# Designing a minibinder against a Chitinophagaceae universal stress protein

Target, a universal stress protein from Chitinophagaceae (possibly just one domain of it): MTNILVPTDFTAYSLMMAEQAMKNGNYEKCNIVLFHAFQPPVSPLDMLGAGHRDPSCELMSEPFRQACKQLKDSHGSRINKIIVRCMTGSTRSVFRNFVEANDIDLIYCPEDYYFKPVHDRSVDPQFLFKKCGVPVLKSGVRKTEPVYEQPFMPSFPMAAQ

Starting binder: HPPVYLSPEEIIEAFRLFYLANPDYQEDEDEELVDELAEMMLQNMLRQFHIVVPEEDLPELREGSVRIIRELRQ

This is the structural model for those sequences.
Amino acid sequence: MTNILVPTDFTAYSLMMAEQAMKNGNYEKCNIVLFHAFQPPVSPLDMLGAGHRDPSCELMSEPFRQACKQLKDSHGSRINKIIVRCMTGSTRSVFRNFVEANDIDLIYCPEDYYFKPVHDRSVDPQFLFKKCGVPVLKSGVRKTEPVYEQPFMPSFPMAAQ
Amino acid sequence: HPPVYLSPEEIIEAFRLFYLANPDYQEDEDEELVDELAEMMLQNMLRQFHIVVPEEDLPELREGSVRIIRELRQ
């Protein structure tokens, strides 16, 4: 069983990356670990604010949860599970511990990856991936961002909100 | 969170304090990656504290953030 880490912005964009990650190799069956990192609160006053809550609860919308289920169900012969794992930390040492603790075998982060912060404490994961102890796969089946095949399809609600 | 307006000098001093407040960043001593570390830290700080930066000031802040890290590593 191959554990593939894929960065997530909690939108369909990251699920398309997860699908590309699964297709990029000859894995018999894989787990998809959707990853997001958050900067820790810096001061006690930050901890008293409304943004003190665990951000993953607010970012995990019902449409996103359903899209994860649909992706897994449509690839049930190749995807064992899709799970979301958030890291509180923004350093490479914490990320290496995360990689070990979650048995990550490889990271999929395509060459055209675009980081869009979805929370005030969201961390661009690309620095964390440098020299992290597992392969980082940059190439994908697609060389461009997903195109909207209809006149306009909004991203998941968090991007629109 | 209302926007915070700071001069480049004030932002560089805030960056110094941000680096000093985070021992885990100080443990990352890979000089090959210092520009990337500084950029990630700068962007994290600006975003977390809602600091508004004119586009014209970014080159100065990027140079200053790298300089701060190098000074404090000595």
């Amino acid at each position: 069983m191959t554990n593939i880490l894929v960065p997530t912005d909690f939108t369909a964009y990251s699920l398309m990356m997860a699908e590309q990650a699964m297709k990029n190799g000859n894995y018999e069956k894989c787990n998809i670990v959707l990853f997001h990192a958050f900067q820790p609160p810096v001061s006690p006053l930050d901890m008293l604010g409304a943004g003190h809550r665990d951000p993953s609860c607010e970012l995990m919308s019902e449409p996103f949860r359903q899209a994860c289920k649909q992706l897994k169900d449509s690839h049930g012969s190749r995807i064992n599970k899709i799970i979301v794992r958030c890291m509180t930390g923004s350093t490479r040492s914490v990320f290496r511990n995360f990689v070990e603790a979650n048995d990550i075998d490889l990271i999929y982060c395509p060459e055209d990856y675009y980081f869009k912060p979805v929370h005030d404490r969201s961390v661009d994961p690309q620095f964390l991936f440098k020299k992290c102890g597992v392969p980082v796969l940059k190439s994908g089946v697609r060389k461009t961002e997903p195109v909207y095949e209809q006149p306009f399809m909004p991203s998941f609600p968090m991007a629109a909100q | 969170h209302p926007p915070v307006y700071l001069s480049p000098e004030e932002i560089i001093e805030a960056f110094r304090l941000f680096y000093l407040a985070n021992p885990d960043y100080q443990e990352d001593e890979d000089e090959e990656l210092v520009d990337e570390l500084a950029e990630m830290m700068l962007q994290n700080m600006l975003r977390q504290f809602h600091i508004v930066v004119p586009e014209e000031d970014l080159p100065e802040l990027r140079e200053g953030s790298v300089r701060i890290i190098r000074e404090l590593r000595q």

Every structure and binding effect described here was predicted by computation, not measured.

## Around target Phe127 and Gln39

The first mutant was Glu36Met + Leu37Arg, at two positions in binder helix 3 that rested against target Phe127. In the model, it appeared to impair binding. Both new residues still touched that ring, and Met36 also reached target Gln126 and Lys130, but binder Leu33 lost target Lys131. Trading an acid for a base so near the target's lysines may have been unfavorable.

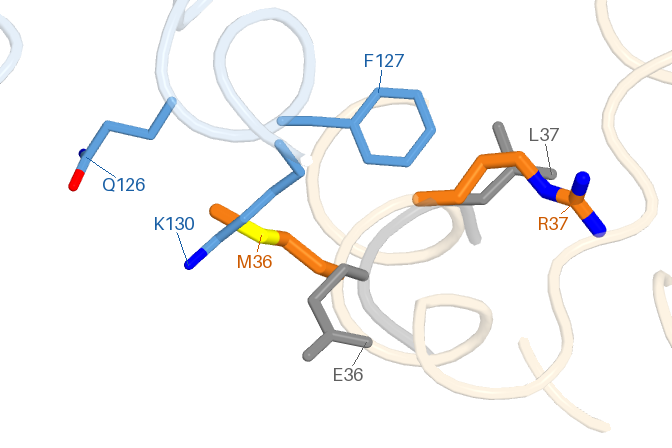
Glu36Met + Leu37Arg beside target Gln126, Phe127 and Lys130, with old side chains in gray, new ones in orange and target residues in blue. These views use one predicted model apiece and draw its polar contacts as dashes; the text goes by what most predictions agree on, which may be fewer bonds.

Asp24Glu + Asp30Ala changed a helix 2 residue lying on target Thr91 and a loop residue salt-bridged to target Lys131. Against the parent, still the starting design, it lost heavily on predicted binding. No reliable pose emerged. Alanine cannot form a salt bridge, which was a plausible cost, though the longer Glu24 could also have fitted badly.

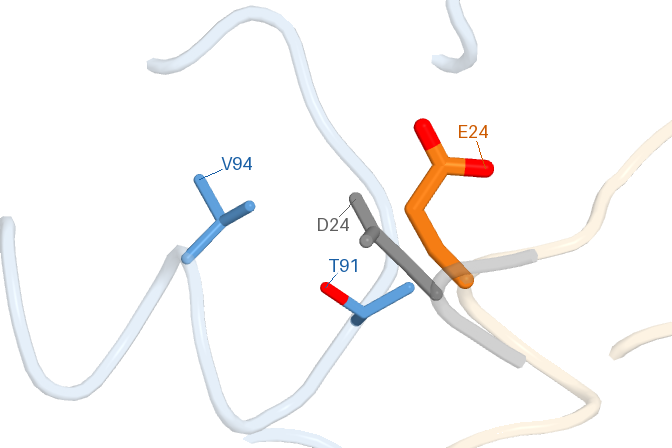
Asp24Glu near target Thr91 and Val94.

In Phe18Tyr + Phe49Val, the old helix 1 phenylalanine only grazed target Gln39 and Val42, while Phe49 in helix 3 packed against that valine. This was likely a better binder by prediction, and it became the parent. Tyr18 hydrogen-bonded to target Gln39, and Val49 made no lasting contact. Target Gln39 also gained a hydrogen bond with binder Gln48, lost the one with binder Tyr25 and bonded to the backbone of binder Asn44 instead of its side chain. The added hydroxyl may have helped by reorganizing this polar network.

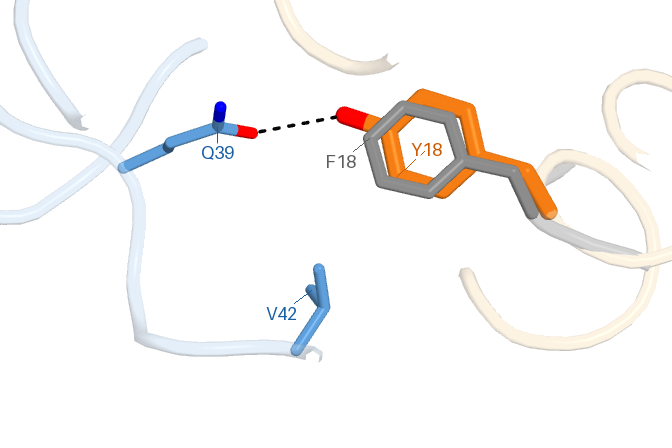
Phe18Tyr with target Gln39 and Val42.

Next came Tyr25Thr + Met45Asn. Binder Tyr25 had hydrogen-bonded to target Ser90 and covered both it and target Thr91, whereas Met45 only brushed target Gln39. The pair appeared to impair modeled binding severely, leaving no trustworthy pose. Threonine keeps a hydroxyl but probably lacked the reach and flat surface of tyrosine.

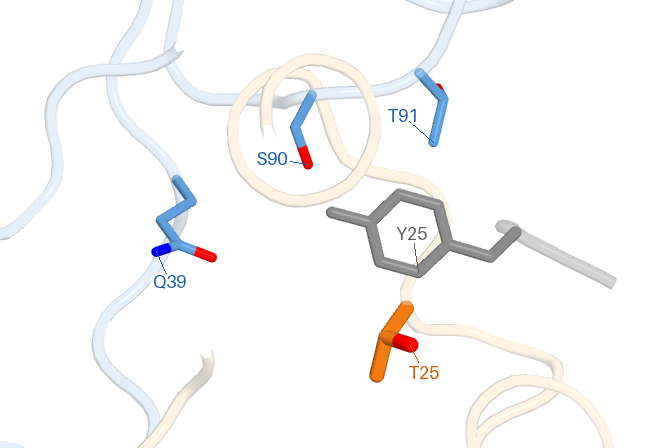
Tyr25Thr laid onto the parent's pose, with target Gln39, Ser90 and Thr91.

## Helix 3 and the target loop around Asp120

Met40Leu + Arg47Ala altered two well-connected binder residues. Met40 had packed against target Ser90, Val123 and Phe127, while Arg47 lay on target Pro117 and Asp120 and hydrogen-bonded to the backbone of target Ser122. Predicted binding fell far behind the parent's. Leu40 lost target Ser90, Ala47 hardly touched anything, and the binder shifted, picking up target Phe156 and Ala159 near the chain's end. Removing the arginine may have released an anchor that held the helix in place.

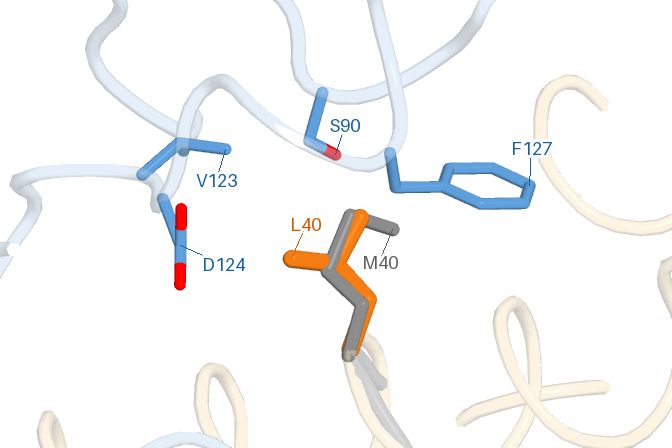
Met40Leu with target Ser90, Val123, Asp124 and Phe127, the old binder laid onto the new pose.

Glu32Ser + Arg47Lys replaced a binder loop acid paired with target Lys131, along with the same arginine on the target loop. The result was likely a much poorer binder, with no dependable pose predicted. Serine gave up the charge pairing. Lysine kept the positive charge, but lacks the flat guanidinium group that lets arginine pack and donate hydrogen bonds in several directions. Either change could have been responsible.

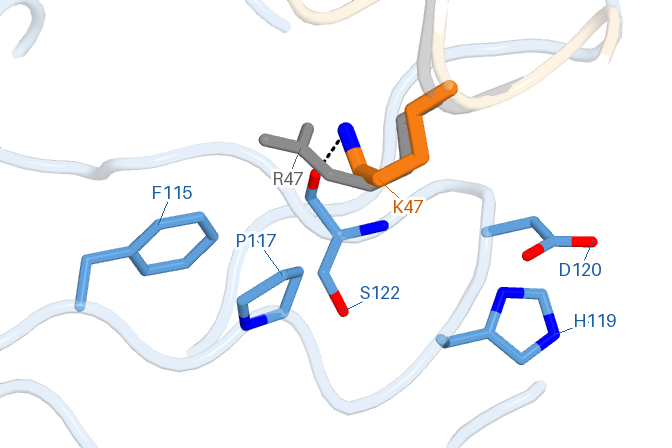
Arg47Lys by target Phe115, Pro117, His119, Asp120 and Ser122.

Tyr25Arg + Leu37Ile changed the binder residues sitting on target Ser90 and Thr91 and on target Phe127, respectively. Modeled binding appeared to suffer greatly, and the complex could not be placed with confidence. Arginine, like threonine before it, may have been a poor stand-in for the aromatic ring, and the β-branched isoleucine may have suited the helix less well than leucine.

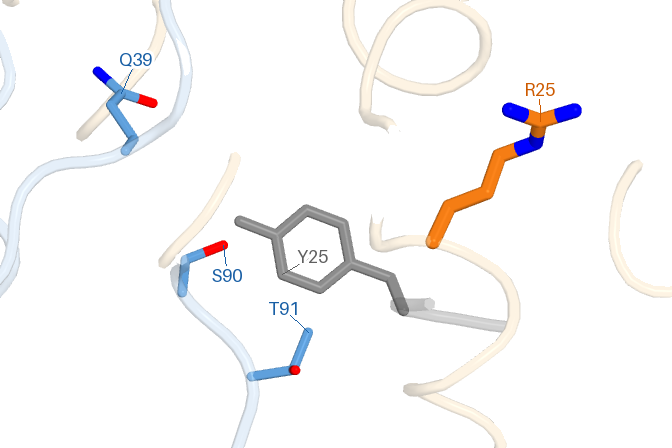
Tyr25Arg near target Gln39, Ser90 and Thr91.

His1Tyr + Met40Val paired a change at the binder's N-terminus, which just skimmed target Asp120, with another at the methionine spanning target Ser90, Val123 and Phe127. It likely lost to the parent on predicted binding. Tyr1 found no steady partner, Val40 reached only target Phe127, and binder Leu33 moved from that ring to target Arg92. Together with the leucine variant, this suggested that methionine's length was useful here.

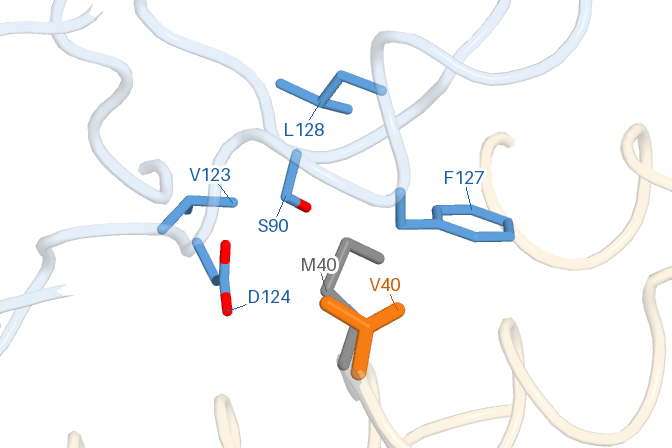
Met40Val among target Ser90, Val123, Asp124, Phe127 and Leu128.

Asp28Leu + Arg47Lys replaced the binder aspartate salt-bridged to target Arg92 and, again, the arginine against target Pro117, Asp120 and Ser122. The prediction was for a far poorer binder, without a credible pose. Leucine could not pair with a charge, so once more the lysine's effect was entangled with a lost salt bridge.

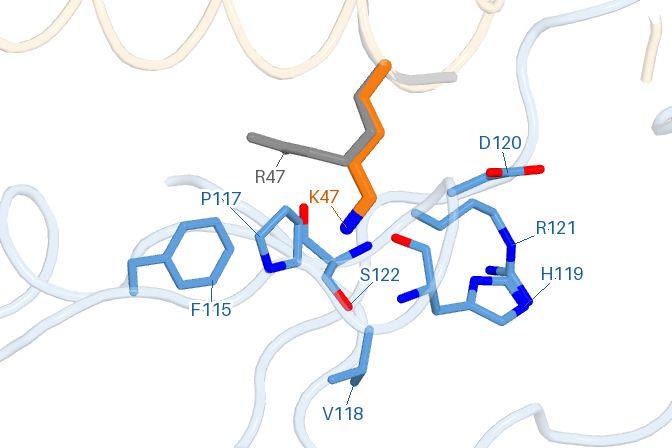
Arg47Lys laid onto the parent's pose, beside the target loop from Phe115 to Ser122.

## The helix 3 face toward target Gln39 and Arg121

Asn44Leu + Gln48Met replaced two amides. Binder Asn44 had packed on target Gln39 and bonded to it through the backbone. Binder Gln48 had touched target Gln39, Pro41, Val42 and Arg121, hydrogen-bonding to Gln39 and to the backbone of target Pro40 and Val42. The pair appeared to enhance modeled binding and was carried forward.

Leu44 packed against target Gln39 and Val123, and Met48 against target Gln39 and Arg121. Binder Arg47 gained a hydrogen bond to the backbone of target Asp120, while binder Tyr18 lost its bond to target Gln39. Polar residues offer nonpolar surface along their carbon chains, and covering it probably outweighed the hydrogen bonds given up.

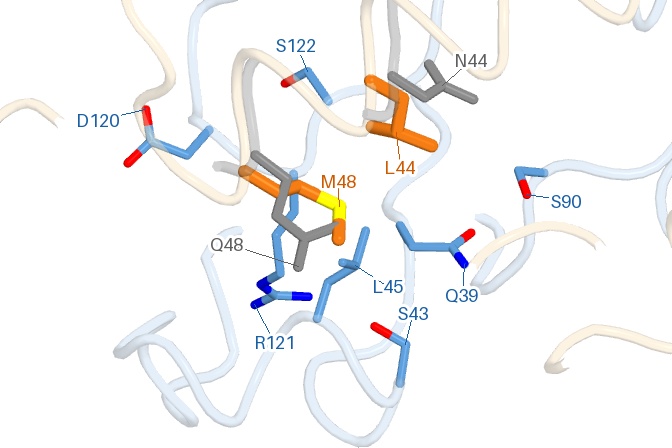
Asn44Leu + Gln48Met with target Gln39, Ser90, Asp120, Arg121 and Ser122.

Tyr18Phe + Met48Asn changed a binder tyrosine that now only grazed target Gln39 and the methionine lying on target Gln39 and Arg121. Against the new parent, it likely lost on predicted binding. Phe18 had no stable contact, and Asn48 only brushed target Gln39, Asp120 and Arg121. Asparagine was probably too short and polar to replace the methionine's packing.

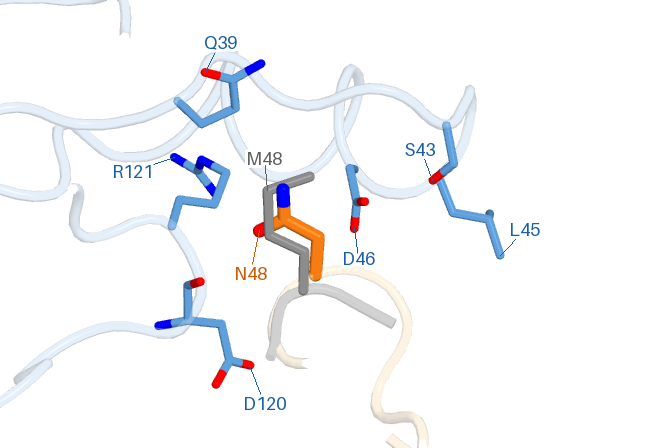
Met48Asn near target Gln39, Asp120 and Arg121.

## The target's basic patch and the ends of the interface

Glu32Arg + Glu36Arg reversed two binder charges, one paired with target Lys131 and the other resting on target Phe127. This was likely a much poorer binder in the prediction. Arg32 ended up near target Lys131 and Arg36 near target Lys130, and binder Leu33 traded target Lys131 for Phe127. Repulsion between like charges was the natural explanation.

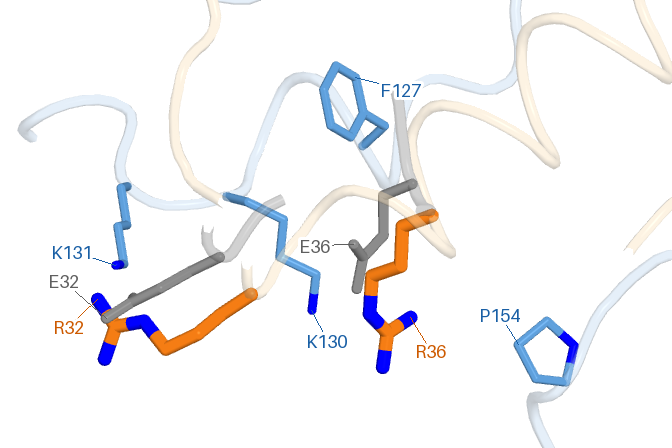
Glu32Arg + Glu36Arg with target Phe127, Lys130 and Lys131.

Tyr18Ala + Glu32Gln removed the binder ring at the edge of target Gln39 and neutralized the acid facing target Lys131. It appeared to weaken modeled binding. Ala18 made no persistent contact, and Gln32 held the lysine with a hydrogen bond instead of a salt bridge. Shape without charge seemed insufficient, although losing the ring could also have disturbed the binder's own packing.

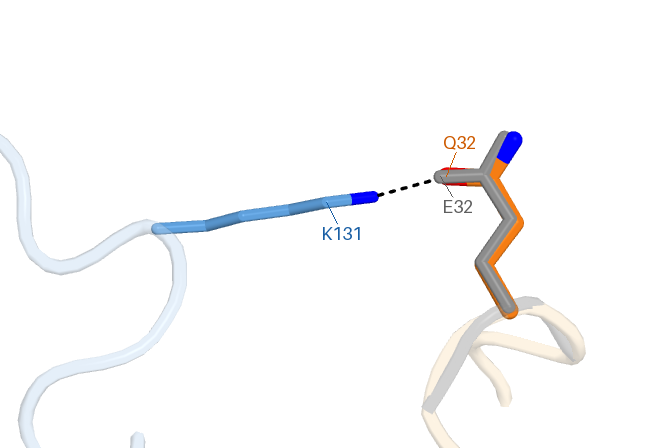
Glu32Gln facing target Lys131.

Val49Phe + His50Asn involved a binder valine with no steady partner and a histidine hydrogen-bonded to target Asp120. It likely tied with the parent on predicted binding and was not kept. Phe49 regained target Val42, while Asn50 let go of the aspartate. The gain and loss may have canceled, or neither contact mattered much.

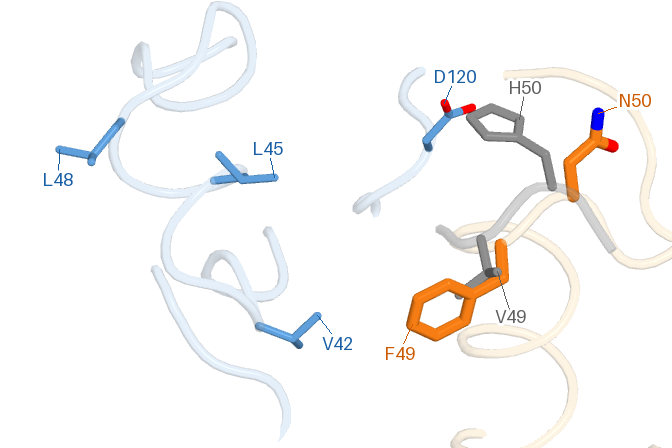
Val49Phe + His50Asn with target Val42, Leu45, Leu48 and Asp120.

## The surface from target Arg92 to Phe127 and its neighbors

Leu37Phe + Met45Tyr put aromatic rings at two helix 3 positions, where the leucine had packed on target Phe127 and the methionine had no regular target contact. This was likely a better binder by prediction, and it became the parent. Phe37 stayed on target Phe127, and Tyr45 remained without a partner. Binder Tyr18 and Tyr25 regained hydrogen bonds to target Gln39, and binder Leu33 returned to target Phe127, though Tyr25 stopped packing on target Ser90. Ring-on-ring contact may have offered what leucine, isoleucine and arginine could not, but an indirect contribution from Tyr45 remained possible.

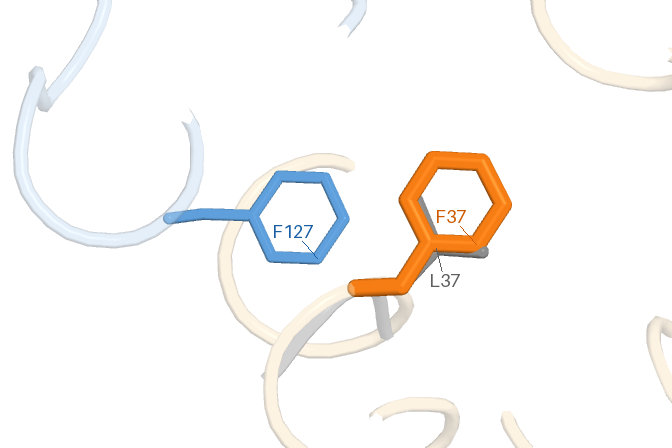
Leu37Phe against target Phe127.

Leu33Tyr + Leu44Ala changed two binder leucines, the first nestled among target Arg92, Phe127, Lys130 and Lys131, the second against target Gln39, Arg121 and Val123. Modeled binding appeared badly impaired, with no convincing pose. Tyrosine may have crowded the first site, while alanine probably left a gap at the second.

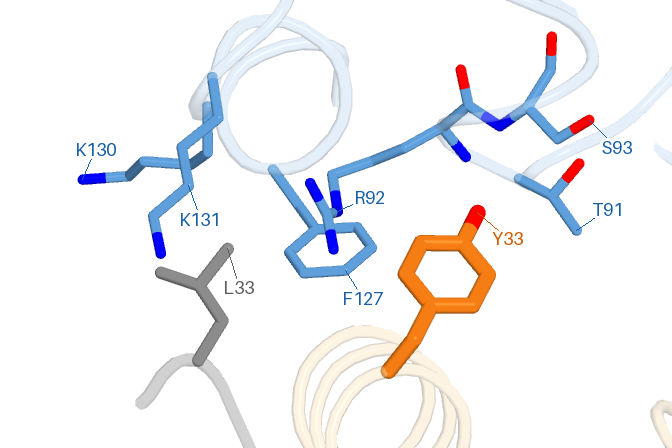
Leu33Tyr laid onto the parent's pose, with target Arg92, Phe127, Lys130 and Lys131.

Asp28Glu + Glu32His altered the binder acids paired with target Arg92 and Lys131, respectively. It lost to the parent by a wide margin on predicted binding. Glu28 kept its salt bridge and reached target Phe127, but His32 made no steady contact. Binder Asp30 also lost a salt bridge to target Arg92, binder Leu33 lost target Lys131, and binder Leu44 lost target Val123. The missing charge at position 32 was a likely cause, and the longer Glu28 may have displaced its neighbors.

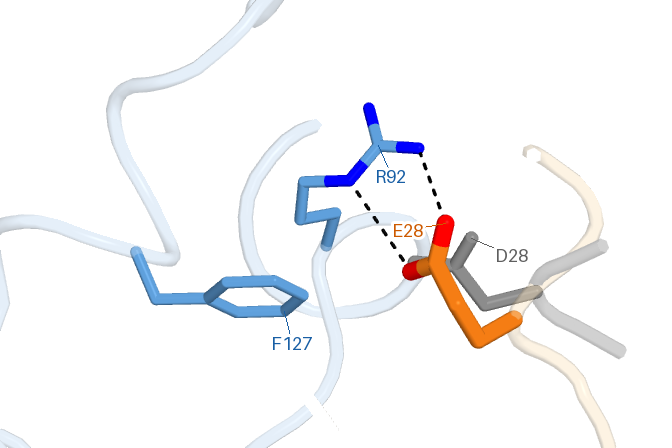
Asp28Glu with target Arg92 and Phe127.

Leu44His + Arg47Lys replaced the binder leucine on target Gln39, Arg121 and Val123 and the arginine bonded to the backbone of target Asp120 and Ser122. The prediction was again a far poorer binder with no reliable pose. Histidine probably could not reproduce leucine's nonpolar packing. Every mutant carrying Lys47 had now fared this way, which pointed to a need for arginine, though that substitution was never tested alone.

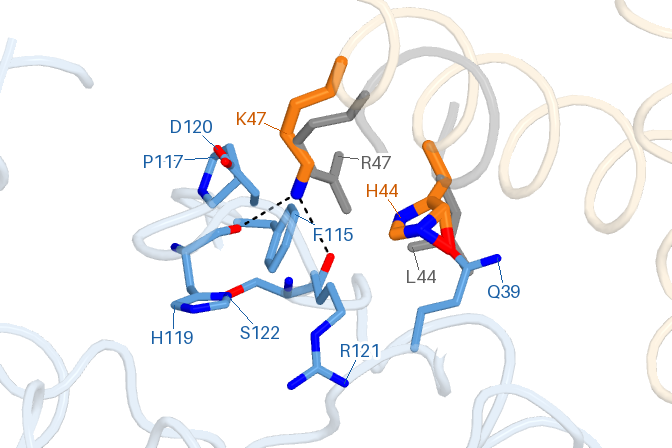
Leu44His + Arg47Lys with target Gln39 and the target loop from Phe115 to Ser122.

## The whole interface

The best design carried Phe18Tyr + Leu37Phe + Asn44Leu + Met45Tyr + Gln48Met + Phe49Val. It was predicted to bind far better than the starting design, with a confidently modeled interface.

Its sequence: HPPVYLSPEEIIEAFRLYYLANPDYQEDEDEELVDEFAEMMLQLYLRMVHIVVPEEDLPELREGSVRIIRELRQ

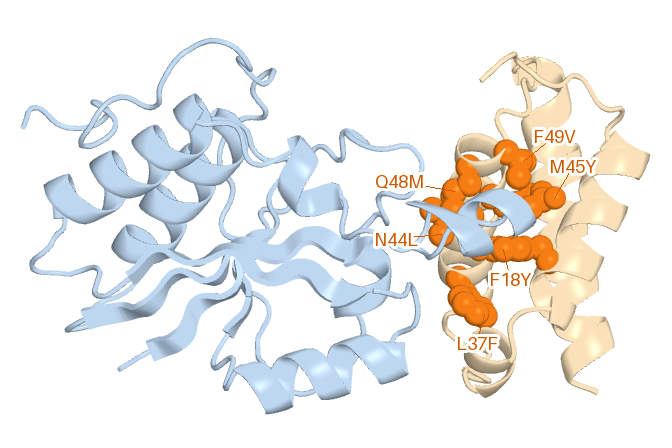
The final complex, with the target pale blue, the binder pale orange and side chains that differ from the start as orange spheres.

Because substitutions came in pairs, preferences at individual positions were inferences. The predictions favored a nonpolar face on binder helix 3: an aromatic Phe37 on target Phe127, a long Met40 reaching target Ser90 and Phe127, and Leu44 and Met48 covering target Gln39 and Arg121. Beside these, they favored binder Arg47 hydrogen-bonded to the backbone of target Asp120 and Ser122, and tyrosines at binder positions 18 and 25 around target Gln39, with Tyr25 also reaching target Ser90 and Thr91.

Opposite target Arg92 and Lys131, the predictions favored an acidic binder loop, with Asp28, Asp30 and Glu32 surrounding a compact Leu33. Binder positions 49 and 50 seemed more tolerant. The changes to avoid, on this computed evidence, were neutralizing the loop acids, placing positive charge near target Lys130 and Lys131, replacing binder Tyr25 or Arg47, and shortening the side chains at binder positions 40, 44 and 48.